Mutating a nanobody against a bacterial nucleotidyltransferase domain protein

The target is a bacterial polymerase beta nucleotidyltransferase domain-containing protein: MGAVDTAIENRARAAVKVLSRFGAVRAAYLFGSHVEGAPDEWSDIDVAVFMEGIEEWDIHQHVAAMALVMAKVGSDVETHLFPVSSLDNPPRASFAQYILRHGIRIFEQQ

The starting nanobody, numbered sequentially rather than by an antibody scheme, is: QVQLQESGGGLVQPGGSLRLSCAASGTIISLFDFGWYRQAPGKERELVASISPRGKTLYAESVEGRFTISRDNVKNTLYLQMNSLKPEDTAMYYCRDEYYGSWGQGTQVTVSS

Predicted structure:
Amino acid sequence: MGAVDTAIENRARAAVKVLSRFGAVRAAYLFGSHVEGAPDEWSDIDVAVFMEGIEEWDIHQHVAAMALVMAKVGSDVETHLFPVSSLDNPPRASFAQYILRHGIRIFEQQ
Amino acid sequence: QVQLQESGGGLVQPGGSLRLSCAASGTIISLFDFGWYRQAPGKERELVASISPRGKTLYAESVEGRFTISRDNVKNTLYLQMNSLKPEDTAMYYCRDEYYGSWGQGTQVTVSS
Repeated sequence: MGAVDTAIENRARAAVKVLSRFGAVRAAYLFGSHVEGAPDEWSDIDVAVFMEGIEEWDIHQHVAAMALVMAKVGSDVETHLFPVSSLDNPPRASFAQYILRHGIRIFEQQ
Repeated sequence: QVQLQESGGGLVQPGGSLRLSCAASGTIISLFDFGWYRQAPGKERELVASISPRGKTLYAESVEGRFTISRDNVKNTLYLQMNSLKPEDTAMYYCRDEYYGSWGQGTQVTVSS
């Protein structure tokens, strides 16, 4: 595991700040090529965001949140939204568990 | 209600190919992370492949280069193309909506001579 570029972490935290306008963020993790691989100039910044209440969102709320992140932070940041149950009780060998094991936590609600 | 229906499993010889399908309703394949998982007898379920809304893919090491996850956004259907199948690929295969946490009922893949 190499050091993640501070600029990349700051971009990911900016996405979290935007998403906080839509609901409580419990935790966020950076994963993907910037964490595990050799990123290039076209690599997306992958941010997993565990939010309260998002299983109650309709499609318009989801699209609005994603659009705002893209507008405020950039189209090269891909946010992956998960319900808090995936943070607290991730299914074994799930995508969420993979992220929790291999990602870098960049935000946690106190 | 999210419903996921897998199909395309069957009996195939080593070295053969199969294409699994997962028809989705109550969710939108292009908006959320989706994954294919498998469970062999006596083993825990494991992630085989995932695809993000932007089409970024991730594969388990054991299948990389042989399996390809894809989707058809018009049909709202997820696919897993499995090539160069080996006996150790024998398992029940499930698709999963990573946002809602829903599972399909599974489709059996058996690789045997």

Every structure and outcome here is a model's prediction, with nothing measured in the lab.

The first variant carries Leu31→Ser in the binder's CDR1 and is, by the model, about as likely to bind as the starting design, which remains the baseline. Leucine rests against Ile59 on a target helix, whereas serine only grazes target Ile59 and His62. That hydrophobic contact appears to contribute little.

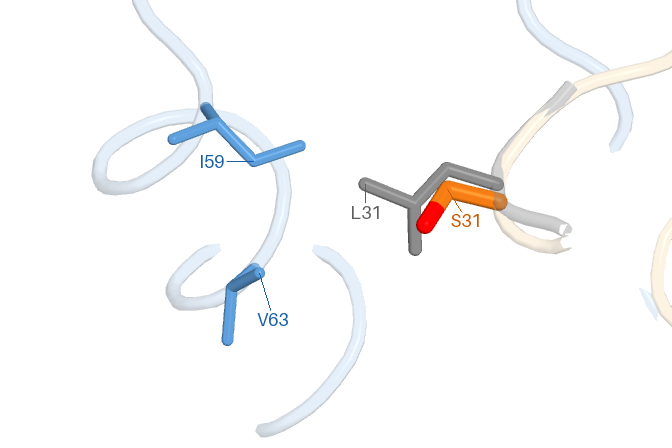
Leu31→Ser near target Ile59 and Val63, with the old side chain gray, the new one orange and target residues blue. These views use one predicted model apiece and draw its polar contacts as dashes; the text follows the consensus of the predictions, so the two can differ.

Asp33→Ser, also in CDR1, makes binding far less likely in the prediction. Aspartate hydrogen-bonds to His80 on a target strand and lies against both that ring and target Phe95. With serine, the model cannot place the binder reliably. A shorter, neutral side chain probably cannot replace the carboxylate as the histidine's partner.

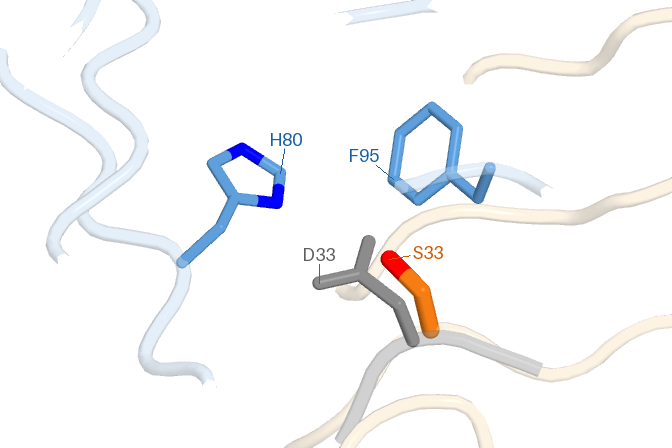
Asp33→Ser beside target His80 and Phe95.

In CDR3, Tyr100→Phe leaves the modelled likelihood of binding about the same and is not kept. Tyrosine only brushes target Glu55 and Trp57, and phenylalanine makes no lasting contact, so the hydroxyl seems dispensable here. Elsewhere, binder Leu58 gains a contact with target Phe95.

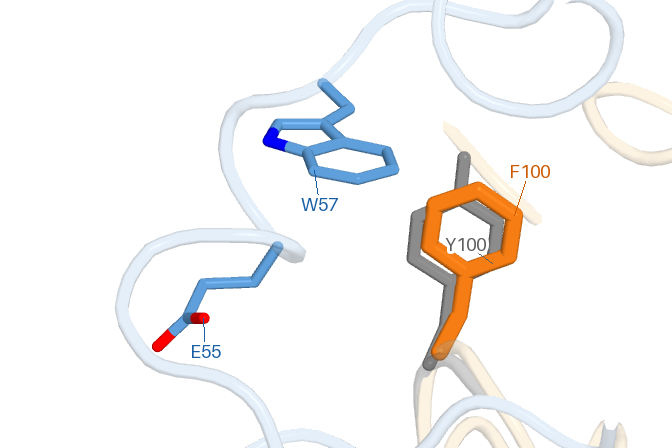
Tyr100→Phe near target Glu55 and Trp57.

The CDR1 pair Leu31→Met/Phe32→Leu is predicted to be about as likely to bind as the baseline, which stays. Position 31 trades target Ile59 for Val63, while Leu32 keeps the phenylalanine's contact with target His62 and adds Ile59. One hydrophobic arrangement along the helix seems to substitute for another, though the individual effects cannot be separated.

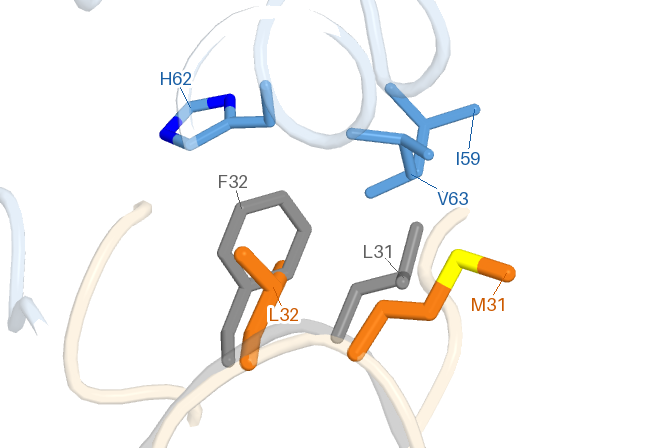
Leu31→Met/Phe32→Leu with target Ile59, His62 and Val63.

With Pro53→Glu in CDR2, the nanobody is far less likely to bind, by the model. Proline sits at the edge of contact with target Glu78, and the mutant has no dependable placement on the target. Repulsion between the glutamates is a plausible cause, as is losing proline's restraint on the loop.

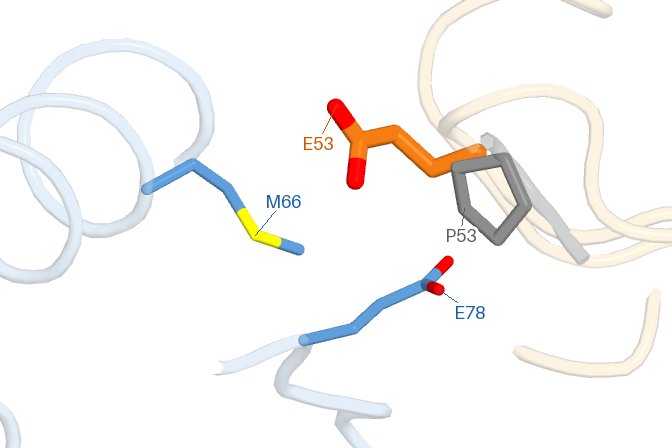
Pro53→Glu near target Met66 and Glu78.

Tyr99→Ala in CDR3 makes predicted binding far more likely and becomes the baseline. Tyrosine hydrogen-bonds to the backbone of target Ile54 and presses against Ile54, His62 and Leu81, which alanine only skims. Other binder residues gain, however: Leu58 meets target Phe95, Glu98 meets target Phe82, and Tyr100 hydrogen-bonds to the backbone of target Trp57. A bulky ring can make contacts of its own while, perhaps, keeping its neighbors from settling.

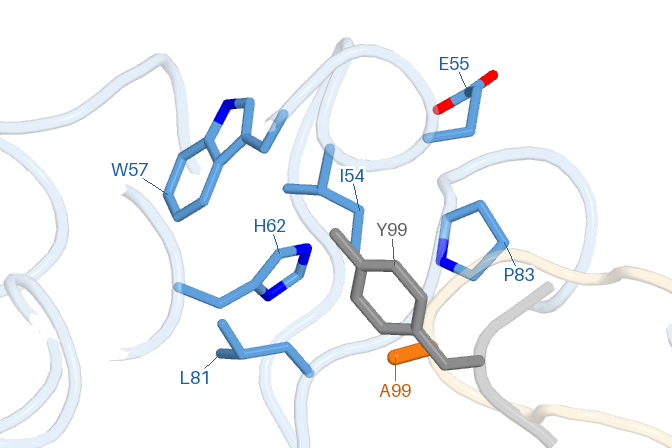
Tyr99→Ala among target Ile54, Trp57, His62 and Leu81.

Against this Ala99 baseline, the model finds Ile28→Leu in CDR1 about equally likely to bind, and isoleucine stays. Packing against target Ile59 fades to a light touch, suggesting that the exact side-chain branching matters little here.

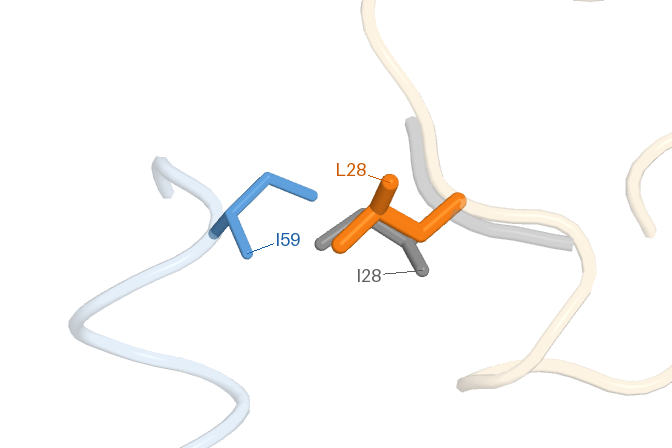
Ile28→Leu beside target Ile59.

Arg54→Gly in CDR2 lowers the computed likelihood of binding. Arginine forms a salt bridge with target Asp44, hydrogen-bonds to the backbone of target Ser75 and Val77, and lies along Asp44 and Glu78. Glycine retains only the bond from its own backbone to Glu78. New contacts of binder Phe32 with target Met66 and binder Pro53 with target Glu78 apparently cannot replace a long, positive side chain in this acidic patch.

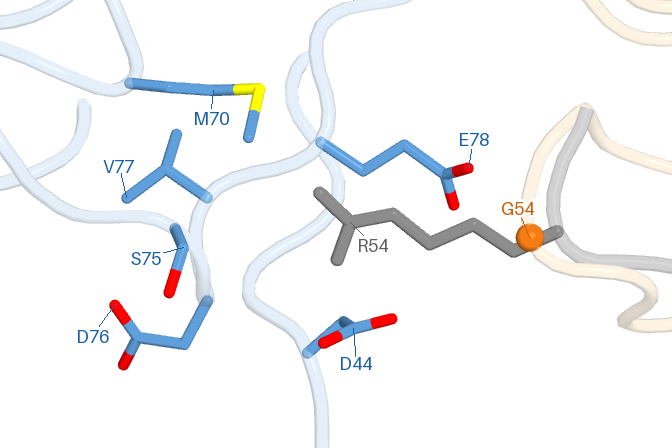
Arg54→Gly with target Asp44, Ser75, Val77 and Glu78.

Ser50→Gly, in the same loop, is about as likely to bind as the baseline, by the model, and is set aside. Serine's faint contact with target Phe95 disappears. Binder Tyr37 and Glu98 also lose their links to Phe95, and binder Leu58 leaves target Tyr98. The contacts do not explain why these losses cost so little.

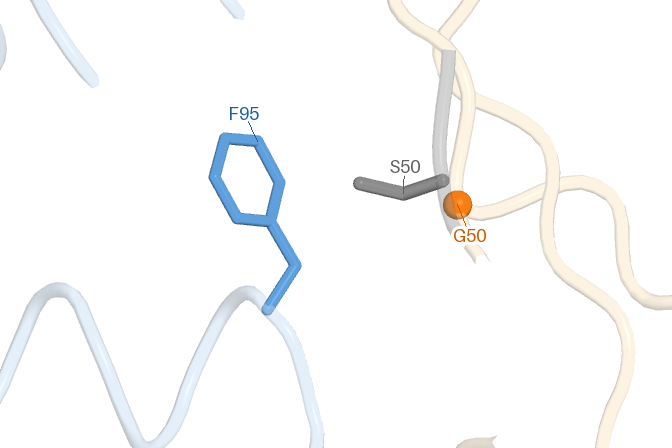
Ser50→Gly near target Phe95.

Leu31→His/Glu98→Lys alters CDR1 and CDR3 together and is far less likely to bind in the prediction. In the baseline, Leu31 only grazes target Ile59, Val63 and Met66, while Glu98 lies against target Phe82 and Phe95. The model finds no convincing complex for the variant. The charge reversal is a reasonable suspect, but neither mutation is tested alone.

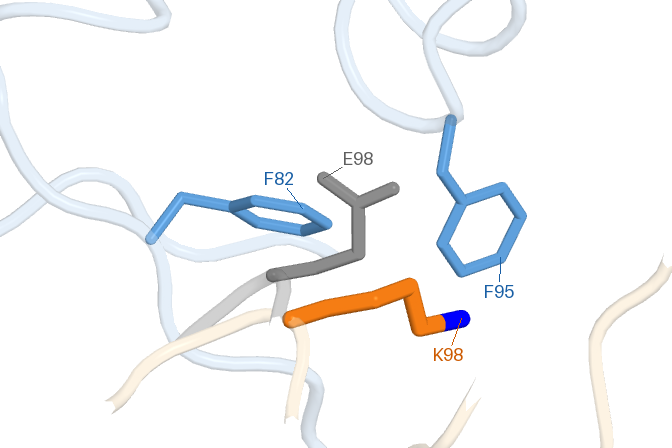
The Glu98→Lys mutation beside target Phe82 and Phe95.

Glu98→Asp leaves the binder far less likely to bind, according to the model. Aspartate keeps the charge and the contact with target Phe82 but no longer reaches Phe95, and binder Tyr100 loses a hydrogen bond to target His62. Since the side chains differ by just one methylene, reach seems important at this aromatic surface.

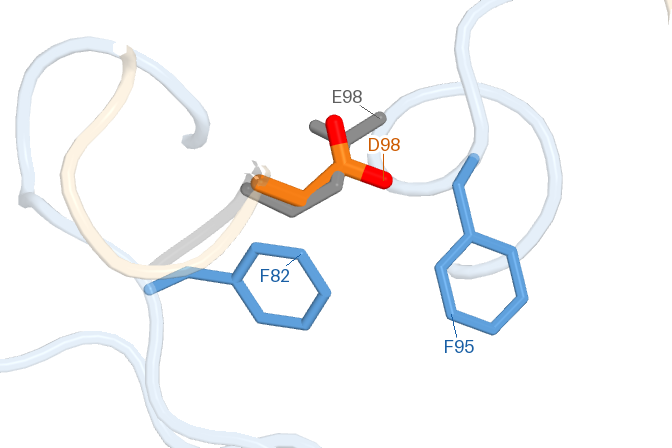
Glu98→Asp beside target Phe82 and Phe95.

Back in CDR2, Arg54→Gln is predicted to be less likely to bind. Glutamine preserves the packing and backbone hydrogen bond with target Glu78, but loses the salt bridge to Asp44 and the bonds to Ser75 and Val77. Together with the glycine result, this points to arginine's charged, hydrogen-donating tip as the useful part.

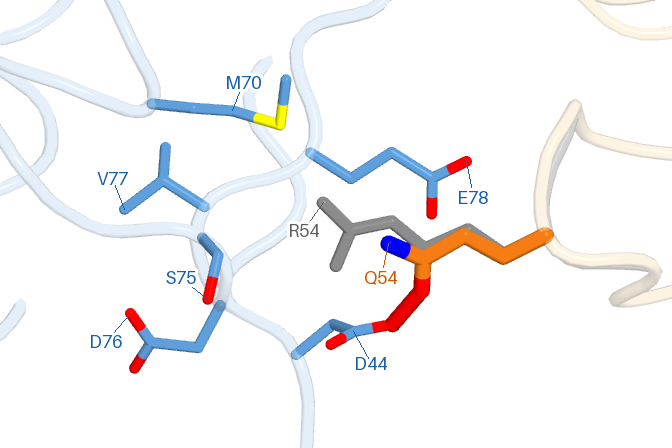
Arg54→Gln with target Asp44, Ser75, Val77 and Glu78.

Phe34→Met in CDR1 is more likely to bind, by the model, and joins Ala99 in the baseline. Neither side chain touches the target consistently. Binder Phe32 gains a contact with target Met66, while binder Tyr100 loses its hydrogen bond to target His62. The effect is presumably indirect, perhaps through repacking beneath the loop, but the contacts do not settle it.

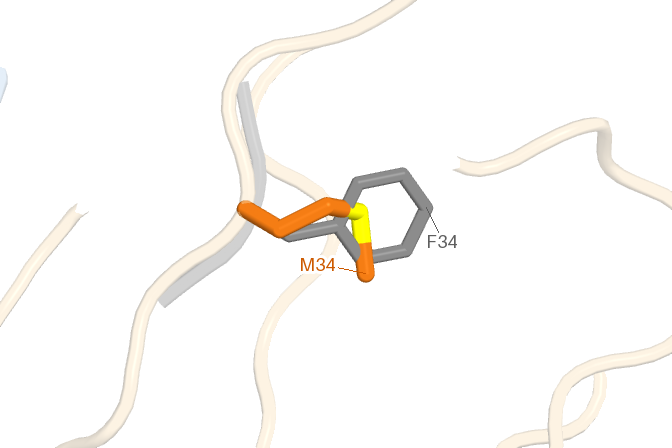
Phe34→Met, with no target residue close enough to draw.

On the Met34/Ala99 baseline, Tyr100→Arg in CDR3 reduces the predicted chance of binding. Both residues lie against target Glu55 and hydrogen-bond to the backbone of Trp57, but only tyrosine also rests on His62. Losing that ring contact may be costly in this background, even though binder Ser52 gains a hydrogen bond to target Glu78.

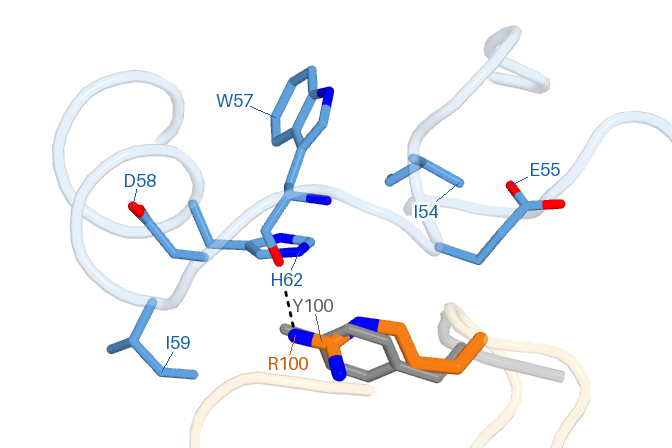
Tyr100→Arg among target Glu55, Trp57, Ile59 and His62.

Phe32→Leu, now alone in CDR1, is less likely to bind in the model's estimate. Phenylalanine spans target Ile59, His62 and Met66, whereas leucine scarcely reaches His62. It seems to give up helix packing with nothing gained elsewhere. In the earlier pairing with Met31, on a different baseline, leucine keeps its hold on the helix.

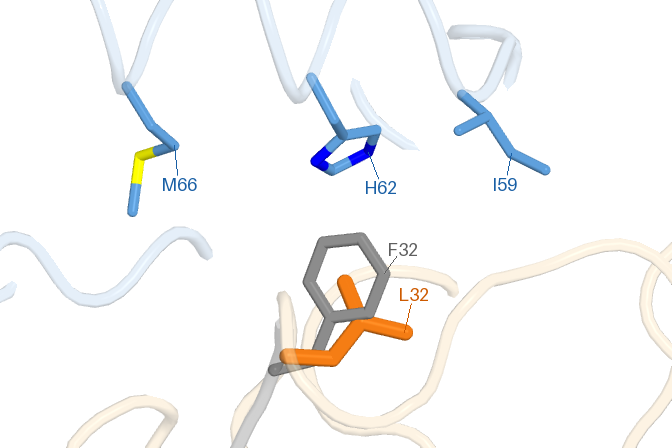
Phe32→Leu with target Ile59, His62 and Met66.

For Leu58→Asn in CDR2, the model makes binding less likely. Leucine sits against target Phe95 and Tyr98, while asparagine only brushes Phe95. Binder Tyr37 also loses its hydrogen bond to the Phe95 backbone, and binder Glu98 its packing on that residue. A polar amide probably suits these aromatic rings less well than a hydrocarbon side chain.

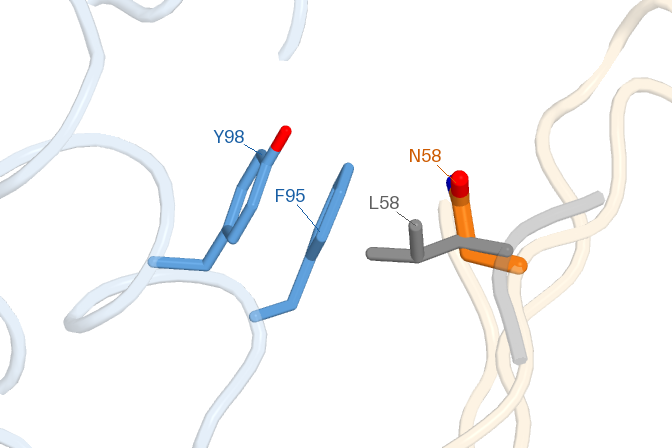
Leu58→Asn beside target Phe95 and Tyr98.

Phe32→Ser/Tyr100→Arg, spanning CDR1 and CDR3, is more likely to bind, by the model, and becomes the baseline. Ser32 exchanges the ring's broad helix contact for a light touch on target His62, and Arg100 keeps only the bond to the target Trp57 backbone. Binder Leu31, however, now packs against target His62 and Val63 and hydrogen-bonds to His62 through its backbone. Binder Leu47, Arg54 and Leu58 lose packing on target Ser94, Asp44 and Phe95, respectively. Because Arg100 alone is unfavorable on the same baseline, Ser32 makes the difference in its presence, perhaps by letting CDR1 approach the helix. Ser32 alone is untested.

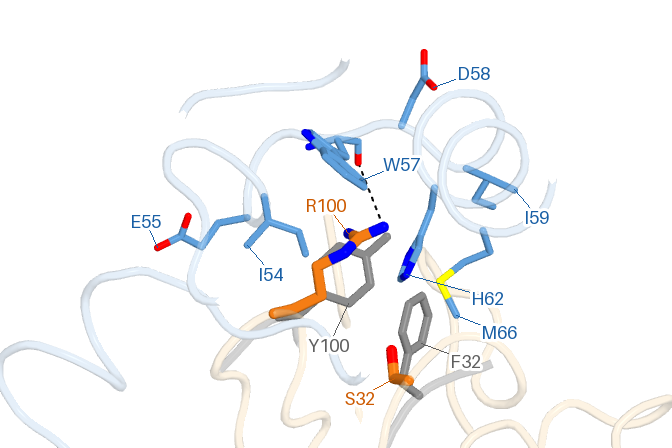
Phe32→Ser/Tyr100→Arg among target Glu55, Trp57, Ile59, His62 and Met66.

The best design overall carries Phe32→Ser/Phe34→Met/Tyr99→Ala/Tyr100→Arg. Its interface is confidently predicted, and by the model it is far more likely to bind than the starting nanobody. Its sequence is: QVQLQESGGGLVQPGGSLRLSCAASGTIISLSDMGWYRQAPGKERELVASISPRGKTLYAESVEGRFTISRDNVKNTLYLQMNSLKPEDTAMYYCRDEARGSWGQGTQVTVSS

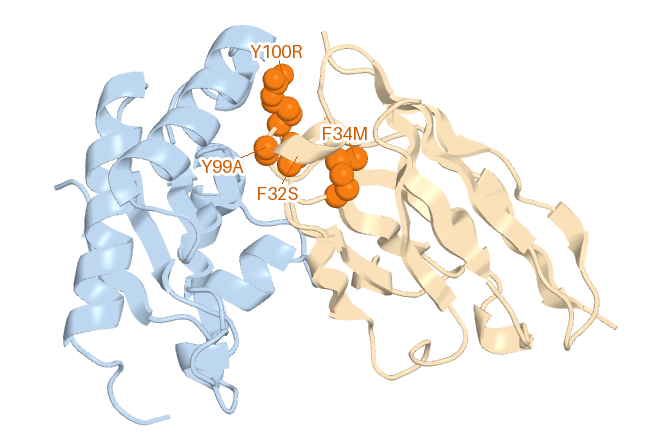
The whole final complex, with the target pale blue, the binder pale orange and side chains that differ from the start as orange spheres.

Against this target, the predictions favor positive side chains facing the acidic patch of Asp44, Asp46 and Glu78. Binder position 54 does best as arginine, and binder Lys56, never varied, forms salt bridges alongside it. They also favor binder Asp33 as the partner of target His80. Around target Phe95, they prefer the full length of binder Glu98 and a hydrophobic Leu58. The binder's framework residues Tyr37, Glu44 and Leu47 engage the target from Arg92 to Phe95, though their importance is untested.

Near target His62 and Leu81, the predictions favor a small alanine at binder position 99. They also favor methionine at 34, out of direct contact, and serine at 32 paired with arginine at 100, an arrangement in which binder Leu31 meets the target helix. The mutations to avoid in the binder are those that remove the charged groups at 33 or 54, put glutamate at 53, shorten 98 or place an amide at 58, along with Leu32 or Arg100 introduced alone.